The starting design is a 115-residue nanobody (VHH) that takes up no reliably defined position on its target, a Gp6-like head-tail connector protein from Eubacteriales. All structures and binding outcomes here are computed, and none is measured.

Target sequence: MELKELKSRVRVKADTADEEIKGLVAACESDMRMRGIYGTEADPLYAQAIVLYCKANYGYDDNTERFREAYESLRDSMALSGDYSLGVMGYGG

Starting design: QLQLVESGGGLVQAGGSMRLSCAASRNIDIFIVGWHRQAPGKQRELVAKILKSHTDYADSVKGRFTISRDNTKNTVYLQMNSLKVEDTAVYYCAALDVFDVERYWGQGTQVTVSS

Modelled complex:
Amino acid sequence: MELKELKSRVRVKADTADEEIKGLVAACESDMRMRGIYGTEADPLYAQAIVLYCKANYGYDDNTERFREAYESLRDSMALSGDYSLGVMGYGG
Amino acid sequence: QLQLVESGGGLVQAGGSMRLSCAASRNIDIFIVGWHRQAPGKQRELVAKILKSHTDYADSVKGRFTISRDNTKNTVYLQMNSLKVEDTAVYYCAALDVFDVERYWGQGTQVTVSS
Repeated sequence: MELKELKSRVRVKADTADEEIKGLVAACESDMRMRGIYGTEADPLYAQAIVLYCKANYGYDDNTERFREAYESLRDSMALSGDYSLGVMGYGG
Repeated sequence: QLQLVESGGGLVQAGGSMRLSCAASRNIDIFIVGWHRQAPGKQRELVAKILKSHTDYADSVKGRFTISRDNTKNTVYLQMNSLKVEDTAVYYCAALDVFDVERYWGQGTQVTVSS
């Protein structure tokens, strides 16, 4: 997913936000990796997890908690699915 | 718009079993579907949830409750075994669309466990 597309889905327009958004993507992938999730943005649920994480952590409004809960629910379900493990995503599949 | 209709609640003796159903008005295959419960004077709590074939449970119900789904009927079930008086609550079905970040709730069904 291109940064421009991600910013559109998160509803962020400013170019000055680019480095913060990139940092949030890295933090999201680190959080997912800690739970054994090794997907790619080609997968719609994986991409949506990144969008939800960015929405939850970029803004300072009352909706951030709703997005964080959705992210955590999706992340936890993905971790339990086994579809995103190293064995499935890698050569051991 | 998604509609959820719970059924199967009622009165049961402690140690008994009961199965709740949550029928959806359309396909919910990619939704996170969960059962929540609210006892009188308590906050609503998550009991179980399912995405695709994977399930997660509250500690208080692990080993006693099983969530499952039948995609051909757009229905999610909660099988409740070894019921205790503390399981008494209104049980709500919820479905979360993670793309639109929309959560849908059913009307609730009463489960009462008598000693």

Numbering runs sequentially along each chain and follows no antibody scheme. Each candidate carries mutations in the nanobody and is compared with the baseline, the best design up to that point.

The first candidate, leucine 96 to tyrosine in CDR3, is predicted to be a far stronger binder than the starting design. The nanobody now settles into a defined pose, with Tyr96 against target Ala70 and Ser73. These small helical residues plausibly leave room for a broad ring. This candidate becomes the baseline.

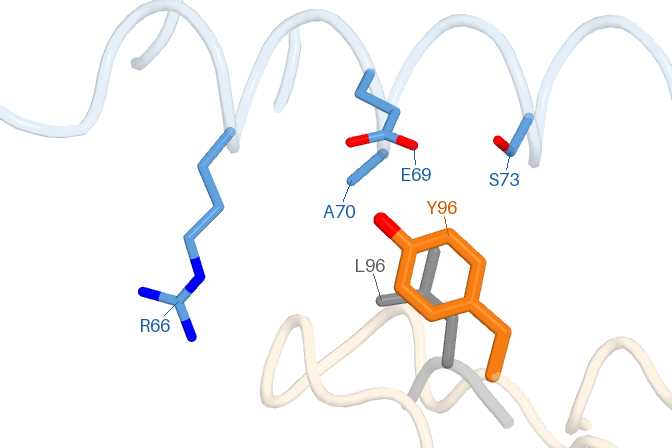
Leucine 96 to tyrosine, with the old side chain gray, the new one orange, and target Arg66, Glu69, Ala70 and Ser73 blue. Throughout, dashed lines are the polar contacts of just the one model drawn; the text follows the consensus of the predictions, so the two can differ.

Mutating histidine 54 to serine in CDR2 and valine 98 to isoleucine in CDR3 is expected to improve binding. His54 hydrogen-bonds to the backbone of target Ser81, whereas Ser54 bonds to that of Ser77 and rests against Leu80 and Ser81. Ile98 keeps valine's backbone hydrogen bond to target Gln48 and contact with Leu74, adding packing against Gln48. Binder Ile30 also reaches target Leu45. Both mutations are carried forward, though this comparison cannot divide the credit.

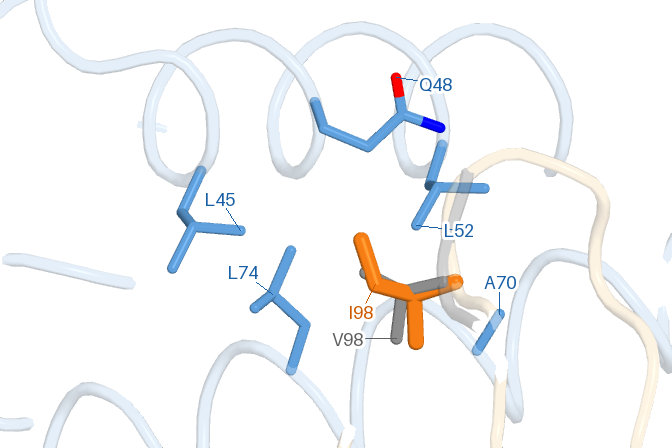
Valine 98 to isoleucine, with target Gln48 and Leu74.

Modeled next is serine 54 to glycine, which appears to impair binding severely. Serine's contacts with target Ser77, Leu80 and Ser81 give way to an uncertain placement of the whole nanobody, perhaps because glycine makes CDR2 too flexible. Ser54 stays.

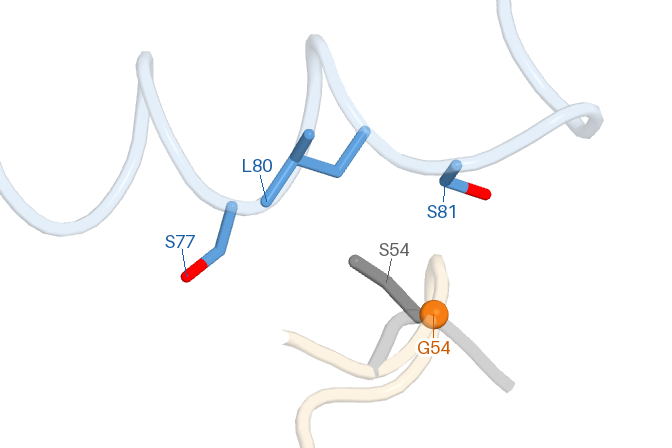
Serine 54 to glycine, overlaid on the baseline pose beside target Ser77, Leu80 and Ser81.

The isoleucine 98 to valine candidate is predicted to bind about as well as the baseline. The bond to target Gln48 and contact with Leu74 persist, while the extra Gln48 packing and binder Ile30's contact with target Leu45 disappear. Those contacts therefore seem dispensable, suggesting that Ser54 supplies the earlier gain. The baseline keeps Ile98.

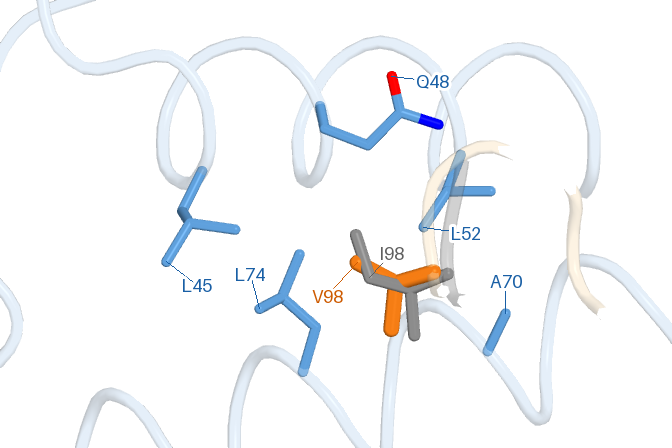
Isoleucine 98 to valine, with target Leu45, Gln48 and Leu74.

With aspartate 100 to phenylalanine and valine 101 to aspartate in CDR3, binding is expected to be badly compromised. Both original residues hydrogen-bond through their backbones to target Arg66, and Val101 nestles against Arg66, Phe67 and Ala70. The candidate has no dependable pose and is set aside. Burying a charge at position 101 may be costly, but the phenylalanine could also be responsible.

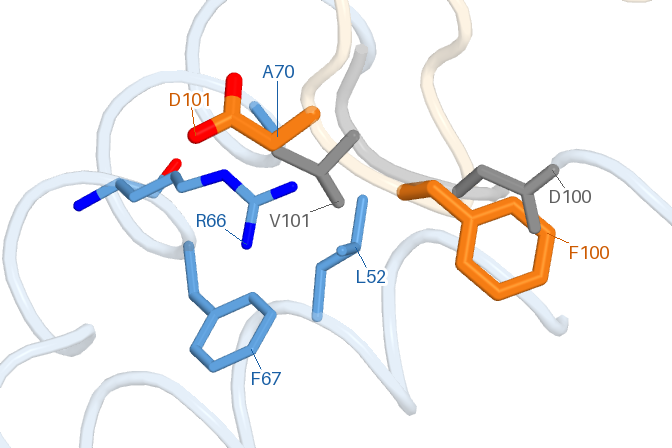
Aspartate 100 to phenylalanine and valine 101 to aspartate, overlaid on the baseline pose near target Arg66, Phe67 and Ala70.

In the model, serine 54 to tyrosine appears to impair binding. Tyrosine lies against target Ser81, Asp83 and Tyr84 and hydrogen-bonds to Asp83, but gives up Ser77 and Leu80. Binder Ile30 also leaves target Leu45. The bulky ring may shift how the nanobody sits, outweighing its new contacts. Ser54 is retained.

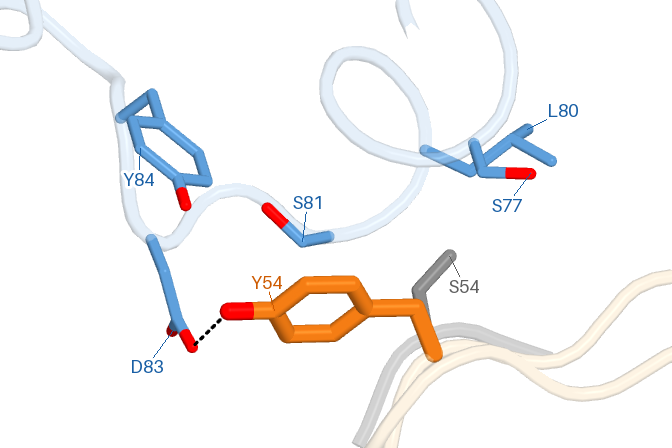
Serine 54 to tyrosine, with target Ser77, Ser81, Asp83 and Tyr84.

The candidate combining lysine 52 to glutamate and serine 53 to leucine in CDR2 with tyrosine 96 to phenylalanine is predicted to be a far weaker binder. In the baseline, Lys52 touches target Leu45 and forms a salt bridge with Asp83, Ser53 grazes target Ser81 and Asp83, and Tyr96 covers target Ala70 and Ser73. The candidate cannot be placed reliably and is dropped. Repulsion between Glu52 and target Asp83 is one possible cause, untested in isolation.

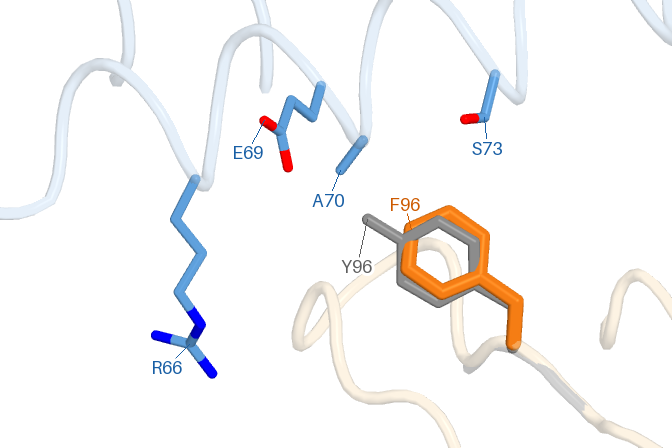
Tyrosine 96 to phenylalanine, overlaid on the baseline pose near target Ala70 and Ser73.

Made alone, tyrosine 96 to phenylalanine is expected to weaken binding. The ring still meets target Ala70 and Ser73, although binder Ile30 loses target Leu45. The hydroxyl seems to matter, for reasons the contacts do not reveal, and Tyr96 stays. The milder loss suggests that the CDR2 mutations add to the preceding candidate's decline.

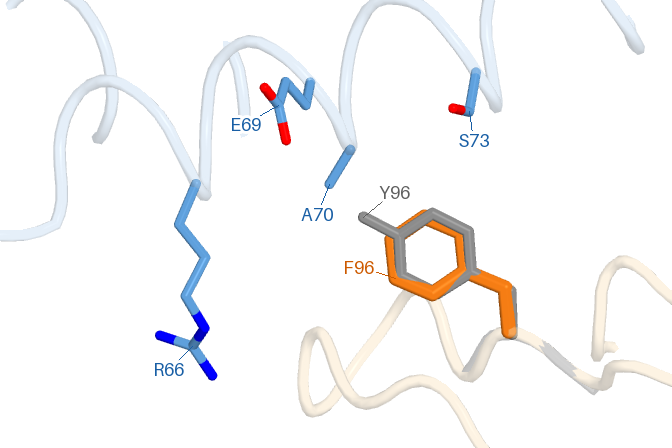
Tyrosine 96 to phenylalanine, with target Arg66, Glu69, Ala70 and Ser73.

Modeled together, isoleucine 30 to valine in CDR1 and serine 54 to proline and aspartate 56 to lysine in CDR2 appear to leave binding essentially unaffected. Val30 still contacts target Leu45. Pro54 loses the bond to target Ser77 and only brushes Leu80 and Ser81, while Lys56 gives up aspartate's contact with target Leu80. New contacts may compensate: binder Leu51 meets target Met78, and binder Lys52 packs against target Asp83 and forms a salt bridge with Asp43. The baseline is unchanged.

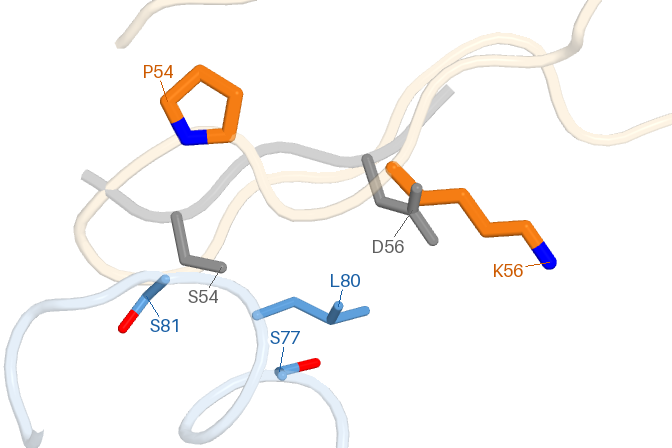
Serine 54 to proline and aspartate 56 to lysine, with target Ser77, Leu80 and Ser81.

The candidate carrying isoleucine 30 to tyrosine, isoleucine 98 to valine and aspartate 100 to glutamate is predicted to be a stronger binder. Tyr30 still lies against target Leu45, Val98 keeps the bond to target Gln48 and contact with Leu74, and Glu100 preserves the backbone bond to target Arg66. These nearly unchanged contacts do not explain the gain. Because Val98 alone makes little difference, Tyr30, Glu100 or the combination is the likelier source. All three enter the baseline.

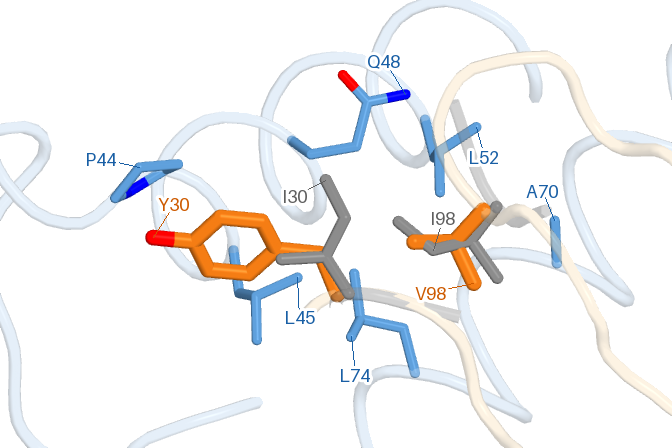
Isoleucine 30 to tyrosine and isoleucine 98 to valine, with target Leu45, Gln48 and Leu74.

With lysine 49 to histidine and serine 54 to leucine in CDR2, plus phenylalanine 99 to tyrosine in CDR3, binding is expected to fall sharply. Position 49 remains marginal to the interface. Leu54 reaches target Asp83 but forfeits the Ser77 bond. Phe99 covers target Pro44, Leu45 and Gln48, whereas Tyr99 retains only Gln48. Either loss could outweigh a new hydrogen bond from binder Tyr96 to the backbone of target Ala70. None of these mutations is kept.

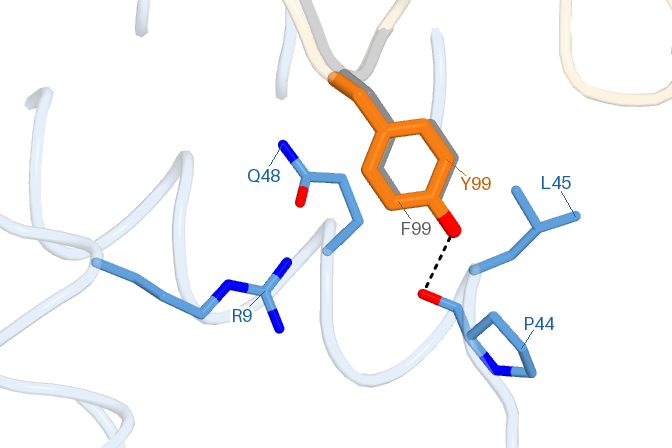
Phenylalanine 99 to tyrosine, with target Arg9, Pro44, Leu45 and Gln48.

Modeled here are aspartate 56 to isoleucine, tyrosine 96 to phenylalanine and valine 98 to tyrosine, which appear to impair binding greatly. Ile56 maintains contact with target Leu80. Tyr98 keeps valine's contacts, spreads onto target Ala70 and Ser73, and hydrogen-bonds to the latter. Meanwhile, binder Phe96 and Ile32 lose target Ser73, and binder Val101 loses target Ala70. The new ring may crowd out its neighbors, compounding the cost of Phe96. The baseline stands.

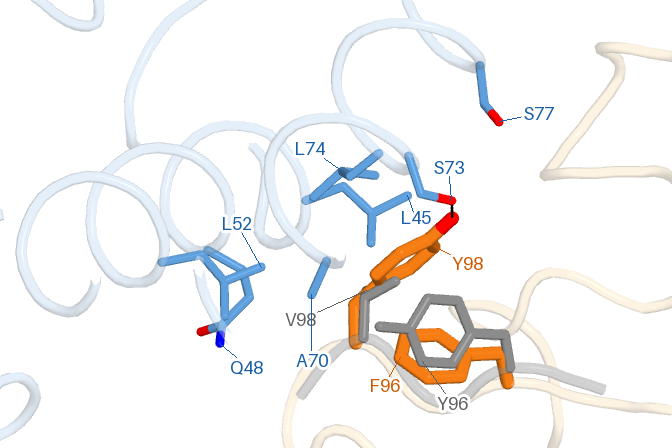
Tyrosine 96 to phenylalanine and valine 98 to tyrosine, with target Gln48, Ala70, Ser73 and Leu74.

The valine 98 to tryptophan candidate is predicted to be a far weaker binder. Valine sits by target Gln48 and Leu74, but with tryptophan no clear pose emerges. The space between these helical residues is probably too small for an indole ring, and Val98 stays.

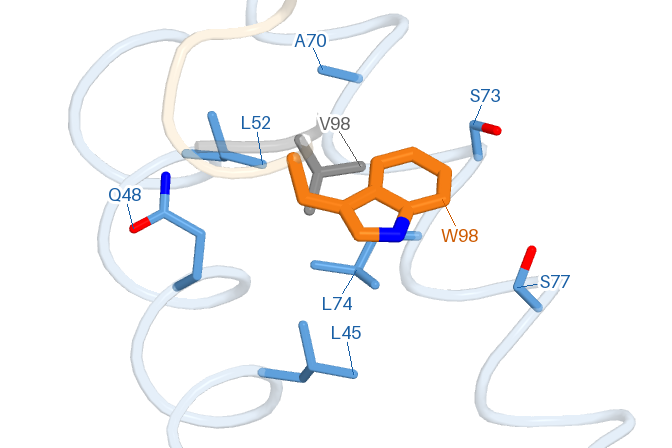
Valine 98 to tryptophan, overlaid on the baseline pose near target Gln48, Leu52 and Leu74.

Mutating phenylalanine 99 to glutamate is expected to compromise binding. Like tyrosine at this position, glutamate touches target Gln48 but loses Pro44 and Leu45. That nonpolar patch seems to prefer a wholly hydrophobic partner. Phe99 is retained.

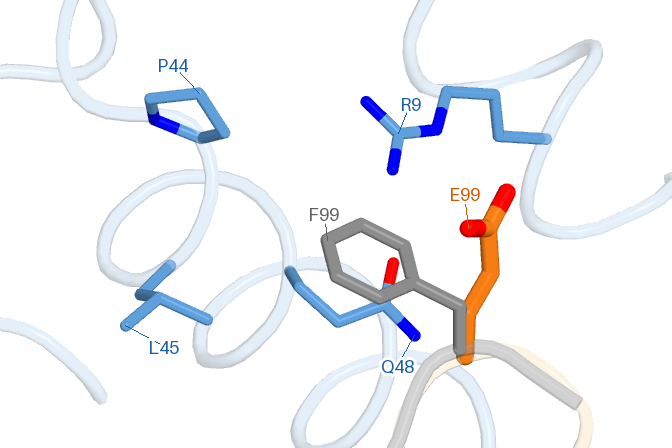
Phenylalanine 99 to glutamate, with target Arg9, Pro44, Leu45 and Gln48.

In the model, serine 54 to asparagine appears to leave binding about the same. Asn54 preserves the bond to the backbone of target Ser77, adds hydrogen bonds to Ser81 and the Met78 backbone, and touches Asp83. Binder Ile32 also reaches target Ser77. The cost of stripping water from the amide may offset these additions. The baseline keeps Ser54.

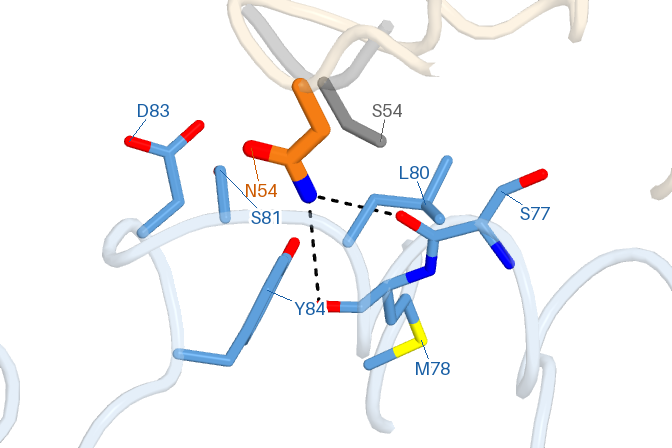
Serine 54 to asparagine, with target Ser77, Met78, Ser81 and Asp83.

The candidate pairing serine 54 to asparagine with valine 98 to glutamate is predicted to bind far more weakly. The baseline's contacts with target Ser77, Ser81, Gln48 and Leu74 give way to an undefined pose. Since Asn54 alone is tolerated, Glu98 is the likely cause, presumably by placing a charge against target Leu74. Neither mutation is kept.

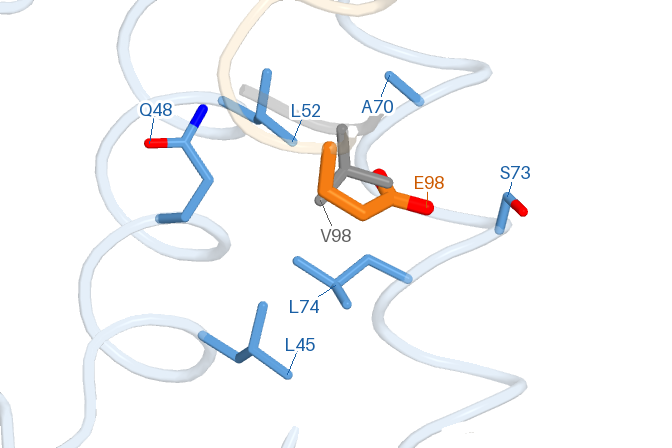
Valine 98 to glutamate, overlaid for comparison near target Gln48, Leu52 and Leu74.

The best design overall is the baseline carrying isoleucine 30 to tyrosine, histidine 54 to serine, leucine 96 to tyrosine and aspartate 100 to glutamate. Its interface is modeled with confidence, and it is predicted to bind far better than the starting design.

Final design: QLQLVESGGGLVQAGGSMRLSCAASRNIDYFIVGWHRQAPGKQRELVAKILKSSTDYADSVKGRFTISRDNTKNTVYLQMNSLKVEDTAVYYCAAYDVFEVERYWGQGTQVTVSS

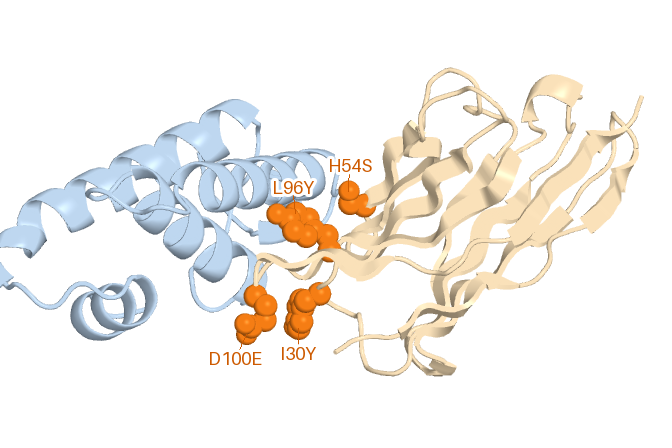
The final complex, with the target pale blue, the binder pale orange, and side chains that differ from the start as orange spheres.

Against this target, the predictions favor an interface led by CDR3. They prefer tyrosine at binder position 96 over target Ala70 and Ser73, valine or isoleucine at 98 against target Leu74, and phenylalanine at 99 on target Pro44 and Leu45. Binder Val101 lies against target Phe67, the CDR3 backbone hydrogen-bonds to target Gln48 and Arg66, and binder Glu102 forms a salt bridge with that arginine. In the other loops, binder Tyr30, Leu51 and Lys52 gather around target Leu45, while position 54 suits a compact residue such as serine or asparagine near the backbone of target Ser77.

The predictions disfavor glycine or a bulky ring at 54, removal of the hydroxyl at 96, large aromatics at 98, and negative charge at 98, 99 and possibly 101. Additional contacts do not by themselves improve predicted binding, particularly when they displace existing ones.